# Designing a nanobody against a Bacillus LXG domain-containing protein

The target is an LXG domain-containing protein from Bacillus.

Target sequence: MNAKLSEYGKYLQNMGSILIKLSDEIVFLSNSSGEDTHQKLVAYTKNFDENLKGLKTTKPPNIILEEHSILIHGLNEMSNAFQHMINSIDYTENNFNVDEYNVSLSIINKNKNSLLNTVEQILNKIIHSLF

Starting nanobody, numbered sequentially along the chain: QVQLVESGGGLVQPGGSLRLSCVASGFTFSDDVMNWFRQAPGKEREFVAGVGYDGGSTYYADSVKGRFTVSRDDAKNTVYLQMNSLKPEDTGVYYCKRNEKYDARALWGQGTQVTVSS

Modelled complex:
Amino acid sequence: MNAKLSEYGKYLQNMGSILIKLSDEIVFLSNSSGEDTHQKLVAYTKNFDENLKGLKTTKPPNIILEEHSILIHGLNEMSNAFQHMINSIDYTENNFNVDEYNVSLSIINKNKNSLLNTVEQILNKIIHSLF
Amino acid sequence: QVQLVESGGGLVQPGGSLRLSCVASGFTFSDDVMNWFRQAPGKEREFVAGVGYDGGSTYYADSVKGRFTVSRDDAKNTVYLQMNSLKPEDTGVYYCKRNEKYDARALWGQGTQVTVSS
Repeated sequence: MNAKLSEYGKYLQNMGSILIKLSDEIVFLSNSSGEDTHQKLVAYTKNFDENLKGLKTTKPPNIILEEHSILIHGLNEMSNAFQHMINSIDYTENNFNVDEYNVSLSIINKNKNSLLNTVEQILNKIIHSLF
Repeated sequence: QVQLVESGGGLVQPGGSLRLSCVASGFTFSDDVMNWFRQAPGKEREFVAGVGYDGGSTYYADSVKGRFTVSRDDAKNTVYLQMNSLKPEDTGVYYCKRNEKYDARALWGQGTQVTVSS
């Protein structure tokens, strides 16, 4: 009868949505000197970090404590990679560091699907527990 | 005064090791991403390695992966670059770079010279 998601579940759903939109929000660029691209990446990253903070500060259900620890580690790694990508774009100097960008992109691509699977696993466990 | 000061460079034979330090003053590490870059004569600066703001994630250029290790000690306001199995291609001025979270503007150190020569 309880159809109300916990606060943790809301942050987790938001995070899943953010991860699904990743390729649409982060364009594959070989050269990025545009202020618009930088602003979009910063906005995406801030939204990611807000939901990550929510997950870190909200008590997870006991049934997913191990999965929660794995999730937080992977999301921290993603947050650092996004910041690294932001650093590769210096629109004020009309500068773009391809090596720094490619390193950040490699980490993002390596971890994206694993994190989506972890988010899905946790959501399924939480939803199942509402029966 | 906010600054980064690199040290530990020098002349070393191929196969040798060096440990670079980057000491921050005028601010304390918090949400900063700290990176090492290098510049050979006549070339543009290139990314070498980086370490995330919680010490969790490290990043390496392919050319140094497995040979270099980056780390940070926030209590000492210091970032390190351990360089092993040095090659002549590693010769250059090594720079420490700091970015505040969400800010593309960088603070750079003065650089420290690394020369790998027989």

All structures and outcomes below are predictions from a model, and none has been checked by experiment.

## The tyrosines of CDR2 and CDR3

The first variant is Y59E/D103E. The binder's Tyr59, in CDR2, lies against target Asn80, Ala81, His84, Val103 and Ile107 and hydrogen-bonds to the backbone at Asn80 and Ala81. Its Asp103, in CDR3, only grazes target Gln83 and Asn87. Given these replacements, the nanobody is predicted to bind worse than the starting design, which remains the baseline (the best design so far). No reliable bound structure emerges. A charged glutamate is probably ill suited to the partly hydrophobic surface under Tyr59, although either replacement could contribute.

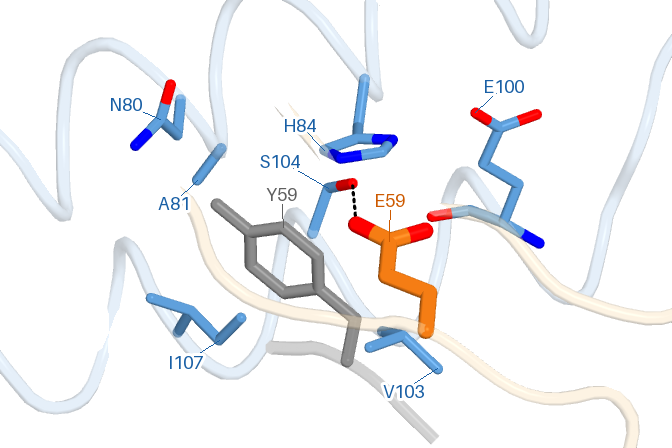
Y59E beside target Asn80, His84, Val103 and Ile107, with the old side chain gray, the new one orange and the target's residues blue. These views use one predicted model apiece and draw its polar contacts as dashes; the text counts only contacts that most of the models share.

N99T/Y102V alters CDR3. Binder Asn99 rests on target Asn87, while Tyr102 covers target Val42, Thr45 and Lys46 and hydrogen-bonds to Asp49 and, through its backbone, Gln83. The prediction is a large regression from the baseline. The binder cannot be placed with confidence. Valine has neither the reach nor the hydroxyl of tyrosine, a plausible cause that cannot be separated from the effect of Thr99.

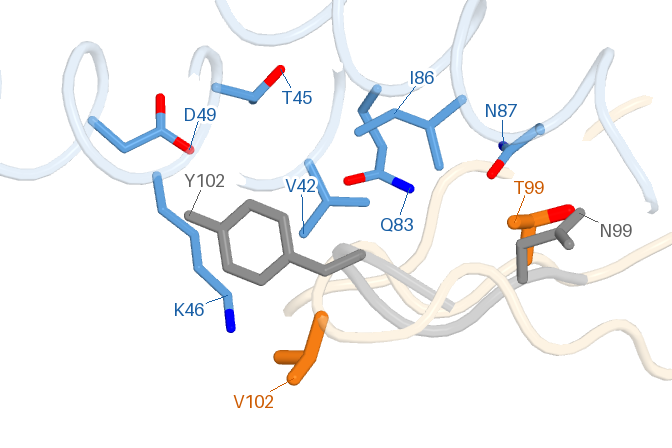
N99T/Y102V laid onto the earlier design's pose, near target Val42, Lys46, Asp49 and Asn87.

Y53L/Y59R replaces two CDR2 tyrosines. Binder Tyr53 hydrogen-bonds to target Ser79, sits against Asn80 and bonds to it through the backbone; Tyr59 spans the surface from Asn80 to Ile107. For this variant, the predicted affinity declines steeply, and the binding mode becomes uncertain. Leucine cannot make the side-chain bond to Ser79, and arginine, like glutamate, may be a poor substitute for a ring over Val103 and Ile107.

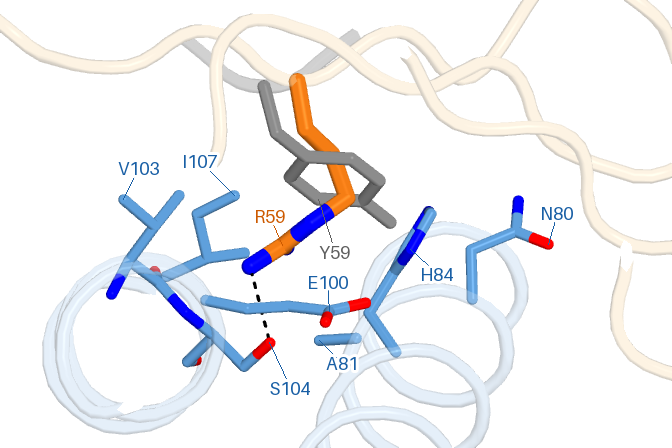
Y59R with target Asn80, Ala81, His84, Val103 and Ile107.

## CDR2 near target Asn80, and the later residues of CDR3

In D54S/A106P, the binder's Asp54 (CDR2) starts with a hydrogen bond to target Asn80, and Ala106 (CDR3) with no lasting contact. Assuming the binder acquires both replacements, the complex is expected to be more stable, and this variant becomes the baseline. Neither new residue holds a steady contact. Instead, binder Ser57 gains side-chain and backbone hydrogen bonds to target Glu77, and Ala104 meets target Tyr91. Binder Tyr59 leaves Asn80, and framework Glu46 is no longer near the like-charged target Asp99. Removing an acid may ease the approach to Glu77, or proline may stiffen CDR3; the pair does not distinguish these explanations.

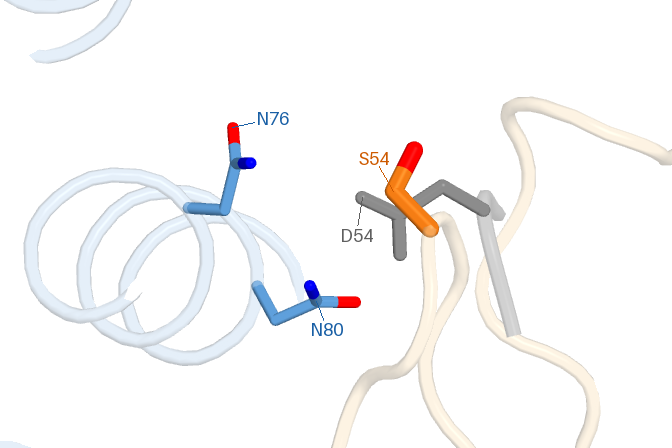
D54S near target Asn76 and Asn80.

Next comes Y53L alone. Binder Tyr53 now hydrogen-bonds to both the side chain and backbone of target Ser79, keeps its backbone bond to Asn80, and lies across Asn80 and Gln83. With Y53L included, the binder is predicted to underperform the baseline by a wide margin. No dependable pose remains. This polar patch evidently needs more than hydrophobic bulk, probably a flat ring bearing a hydroxyl.

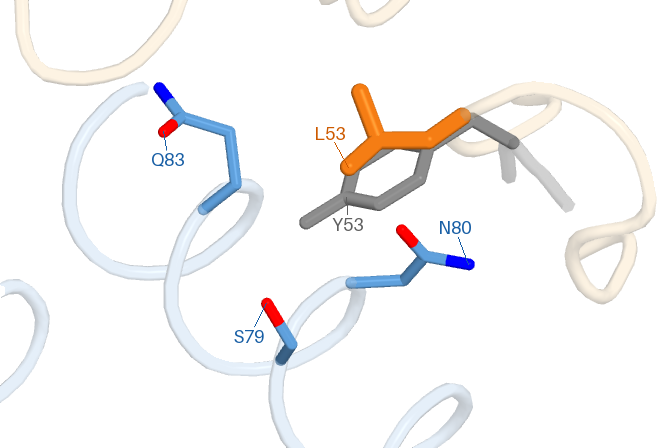
Y53L beside target Ser79, Asn80 and Gln83.

D103S removes a charge from CDR3, where binder Asp103 brushes target His38, Gln83, Ile86, Asn87 and Tyr91. If given this replacement, the nanobody is expected to bind about as well as before, so it is not adopted. Serine keeps these faint contacts except Tyr91, suggesting that the carboxylate contributes little here.

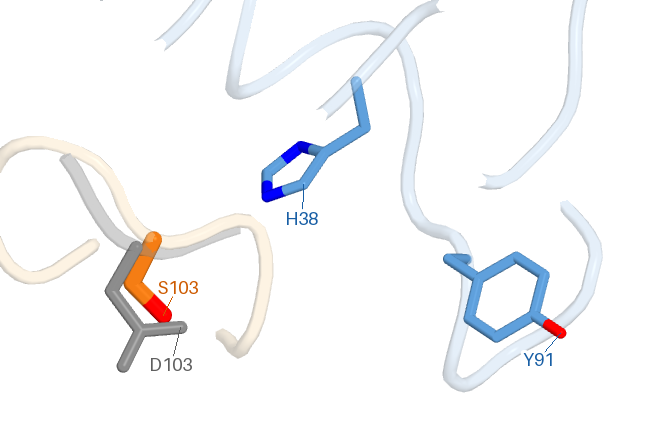
D103S with target His38 and Tyr91.

G52S adds a side chain in CDR2, where binder Gly52 makes only slight contact with target Asn80. The computed result is a severe regression from the baseline, with no trustworthy complex. Even serine may crowd this spot, or the loop may need glycine's backbone freedom to position the neighboring Tyr53.

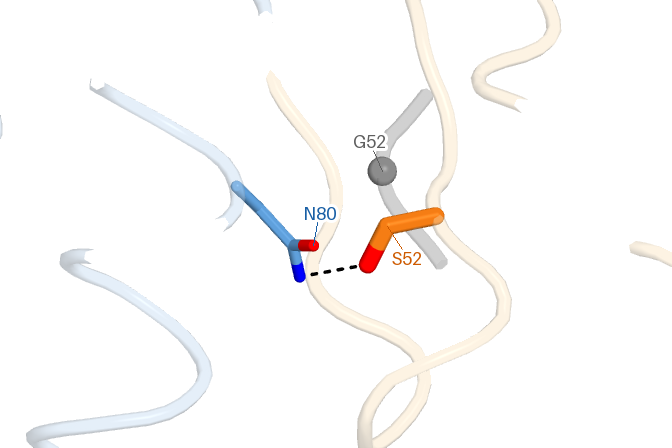
G52S next to target Asn80.

D103N exchanges the binder's loosely placed Asp103, near target His38 and Tyr91, for its amide. The predicted affinity holds roughly steady, and the baseline is unchanged. Asn103 skims target Gln83, Ile86 and Asn87, while binder Tyr53 adds packing against Ser79. Position 103 again appears tolerant of a neutral polar residue.

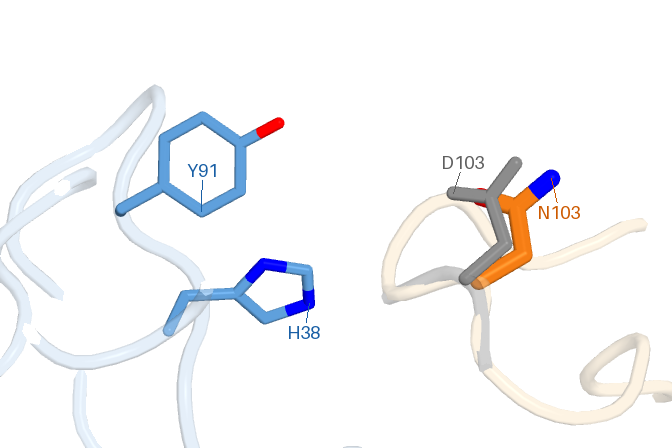
D103N with target His38 and Tyr91.

## CDR3 beside target Tyr91, and CDR1

E100K/A104F reverses one CDR3 charge and enlarges another CDR3 residue. Binder Glu100 scarcely reaches target Gln83, and Ala104 sits against target His38 and Tyr91. With both replacements, the modelled complex is more stable, and they are carried into the baseline. Lys100 remains marginal, but Phe104 contacts target His38, Val42, Ile86, Ile89 and Tyr91 and forms a backbone-to-backbone hydrogen bond with Tyr91. Binder Arg105 and Pro106 settle against target Thr92 and Asp90, respectively. Filling this largely hydrophobic pocket is the likeliest source of the gain, though the charge reversal may also help.

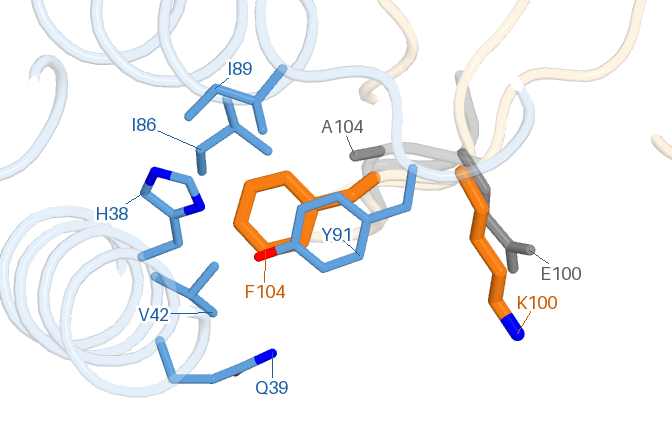
E100K/A104F, with target His38, Val42, Ile86, Ile89 and Tyr91.

V33T/S57T introduces threonine at two sites. Binder Val33, in CDR1, leans on target Gln83 and His84, and Ser57 hydrogen-bonds to target Glu77. As long as this pair is included, the binder is expected to fall far short of the baseline. Thr33 keeps Gln83 and trades His84 for a hydrogen bond to Asn87, while Thr57 gives up Glu77 and rests on Asn80. Binder Phe104 loses Val42 and Ile86, and Glu46 again approaches target Asp99. These distant changes suggest that the whole binder shifts, perhaps because the branched Thr57 fits poorly.

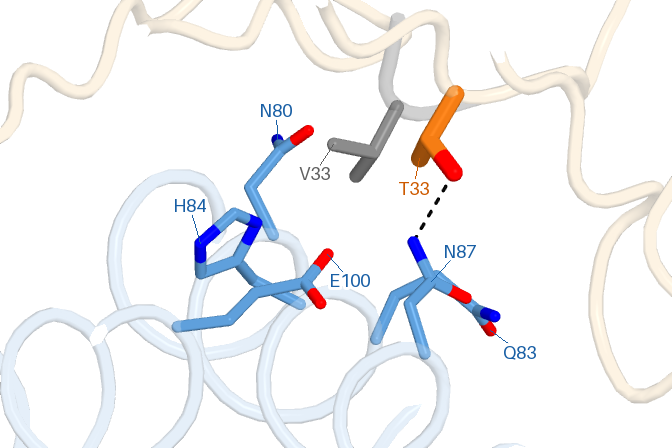
V33T among target Asn80, Gln83, His84, Asn87 and Glu100.

V33T/F104A changes the same CDR1 valine, over target Gln83 and His84, together with the phenylalanine in the pocket by target Tyr91. Given these replacements, the nanobody is predicted to bind worse than the baseline. Thr33 only grazes Gln83 and Asn87, and Ala104 retains just its packing on Tyr91. Binder Ser57 also loses its backbone bond to Glu77. The emptied pocket is a reasonable explanation, though F104A is not examined alone.

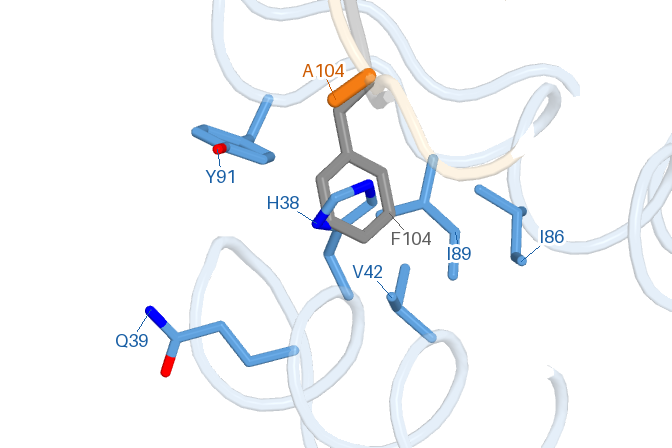
F104A with target His38, Val42, Ile86, Ile89 and Tyr91.

## Polar contacts of the binding loops

In Y53L/K101R, the outgoing binder residues are Tyr53, which engages target Ser79, Asn80 and Gln83, and CDR3's Lys101, which forms a salt bridge with target Asp49. The prediction is a regression from the baseline. Leu53 is left with a faint contact to Asn80, whereas Arg101 preserves the bridge and hydrogen-bonds to Ser79. Losing the tyrosine probably explains the decline. Unlike in earlier Y53L variants, a bound pose survives, perhaps supported by Arg101 or the inherited Phe104.

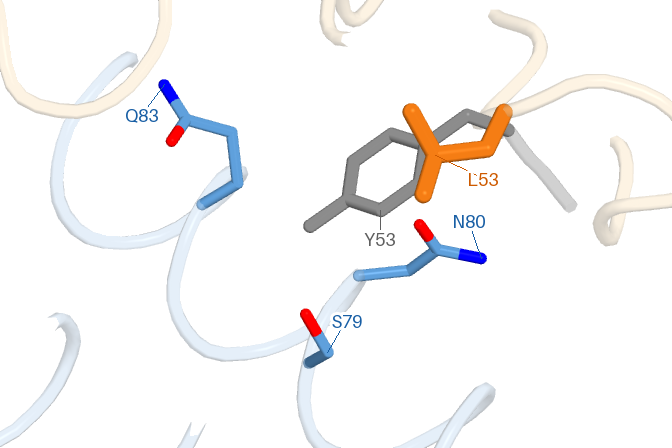
Y53L near target Ser79, Asn80 and Gln83.

S54N/K97R enlarges two binder residues. Ser54 now makes a backbone hydrogen bond to target Asn76, and Lys97, in CDR3, pairs with target Glu100 while bonding to the backbone of Asn87. For this variant, the computed affinity declines, so the baseline stands. Asn54 barely reaches target Lys56 and Asn76. Arg97 keeps the salt bridge but loses Asn87, and binder Asn35 loses its hydrogen bond to target Glu100. The bulkier guanidinium may disturb this network, although Asn54 could share responsibility.

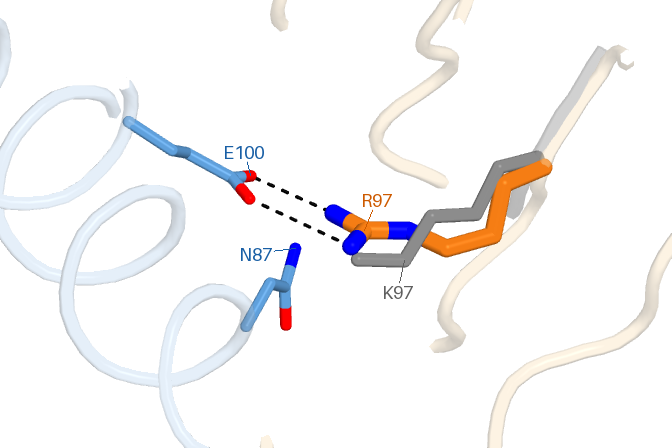
K97R with target Asn87 and Glu100.

G56Y/S57R adds bulk to CDR2, where binder Gly56 lightly touches target Glu77 and Asn80, and Ser57 hydrogen-bonds to Glu77. Assuming both replacements are made, the complex is predicted to be much less stable. No convincing pose is found. Arginine could in principle pair with Glu77, but the turn may lack room for these side chains or depend on its glycine.

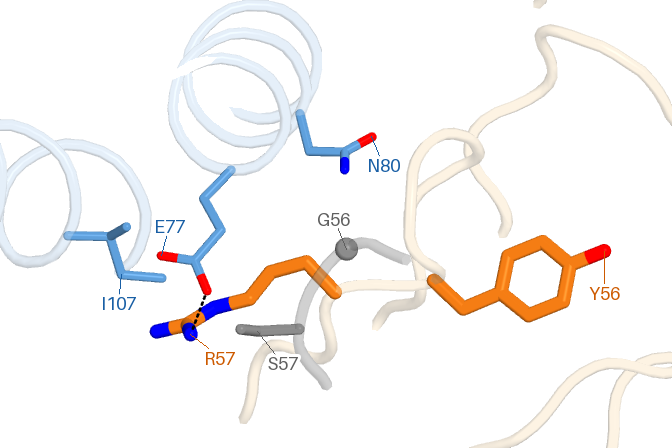
G56Y/S57R near target Glu77, Asn80 and Ile107.

N99Q lengthens the binder's Asn99, which rests against target Asn87, by one methylene. With it included, the binder is expected to trail the baseline badly, and its placement becomes unreliable. Since the amide is preserved, length is the likely problem, either at the target surface or within CDR3.

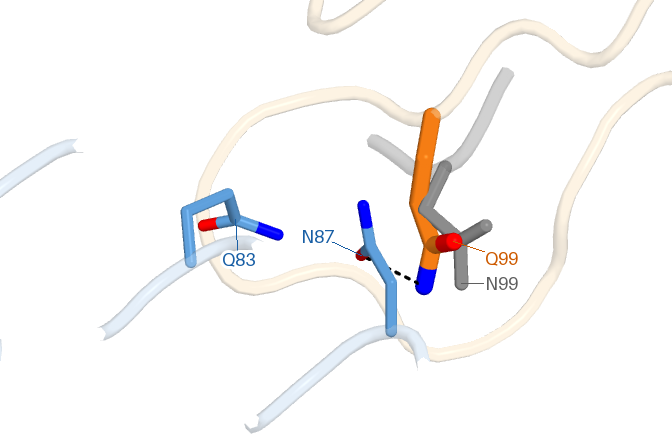
N99Q beside target Gln83 and Asn87.

D103S returns on the current baseline, where binder Asp103 only skims target Ile86 and Asn87. If given this replacement, the nanobody is predicted to bind better, and the change is carried forward. Ser103 makes the same faint contacts, so these do not explain the gain. The replacement was neutral before E100K/A104F, suggesting that its effect depends on the surrounding loop.

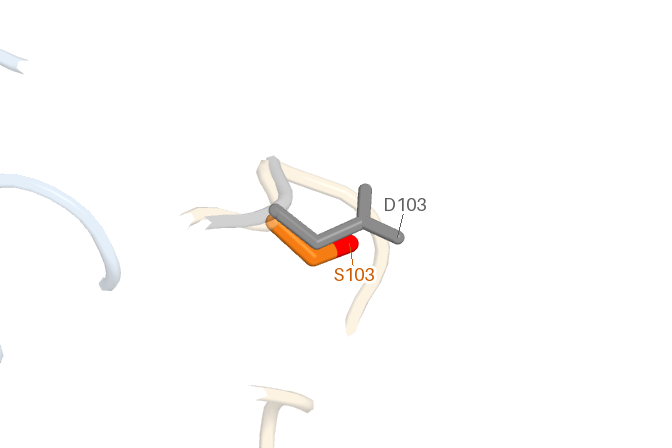
D103S, with no target residue close enough to be drawn.

S57N/Y102N replaces binder Ser57, bonded to target Glu77, and Tyr102, which lies on target Thr45 and Lys46 and bonds to Asp49 and Gln83. The modelled outcome is a large regression from the baseline, without a credible bound structure. Asparagine is probably too short to do the work of Tyr102 and may also fit poorly at position 57.

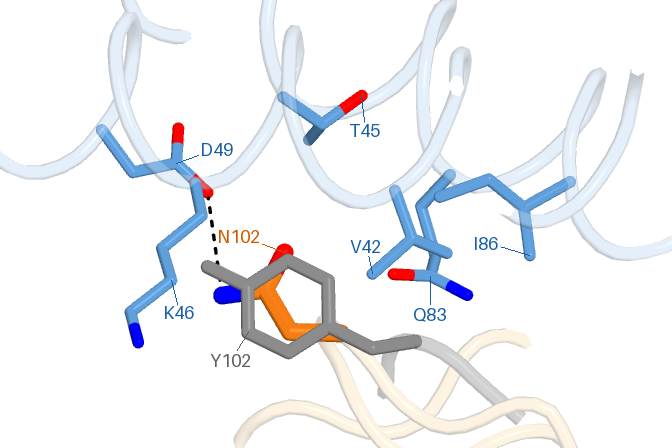
Y102N with target Val42, Thr45, Lys46, Asp49 and Gln83.

V33T/K101R combines conservative replacements of binder Val33, on target Gln83 and His84, and Lys101, paired with target Asp49. The predicted affinity stays about level, and the baseline is retained. Thr33 exchanges its packing for a hydrogen bond to Asn87, and Arg101 keeps the salt bridge while touching Gln83. Binder Ser57 loses its backbone bond to Glu77 at no evident net cost. Unless the two replacements offset each other, the earlier declines involving them probably owe more to S57T, F104A and Y53L.

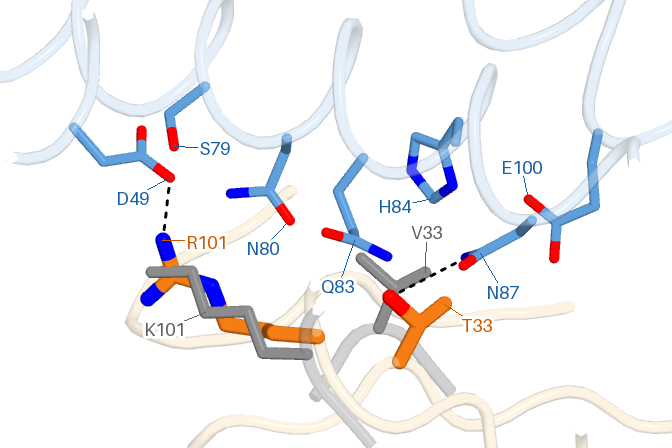
V33T/K101R among target Asp49, Gln83, His84 and Asn87.

## The assembled interface

The best design overall carries D54S/E100K/D103S/A104F/A106P. It has a confidently modelled interface and is predicted to bind far better than the starting nanobody.

Final sequence: QVQLVESGGGLVQPGGSLRLSCVASGFTFSDDVMNWFRQAPGKEREFVAGVGYSGGSTYYADSVKGRFTVSRDDAKNTVYLQMNSLKPEDTGVYYCKRNKKYSFRPLWGQGTQVTVSS

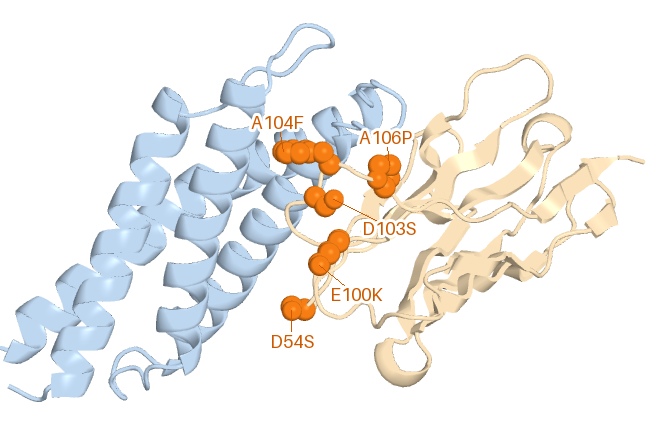
The whole final complex, with the target pale blue, the binder pale orange and the side chains that differ from the start as orange spheres.

The predictions favor aromatic binder residues at four sites: Tyr53 at target Ser79, Asn80 and Gln83; Tyr59 over Val103 and Ile107; Tyr102 along Thr45, Lys46 and Asp49; and Phe104 in the pocket between His38 and Tyr91. The evidence is most direct for Tyr53, since the others change only in pairs.

Around these rings, the models favor positive charges facing the target's acids: lysine at binder position 97 for target Glu100, and lysine or arginine at 101 for Asp49. They also favor compact residues, notably Gly52, Asn99 against target Asn87 and, less certainly, Gly56 and Ser57 beside Glu77. Serine suits positions 54 and 103 in the final context, alongside Lys100 and Pro106, while position 33 appears to accept valine or threonine.

The changes to avoid, by these predictions, are replacing the rings with aliphatic, small polar or charged side chains, crowding the CDR2 turn, and lengthening Asn99.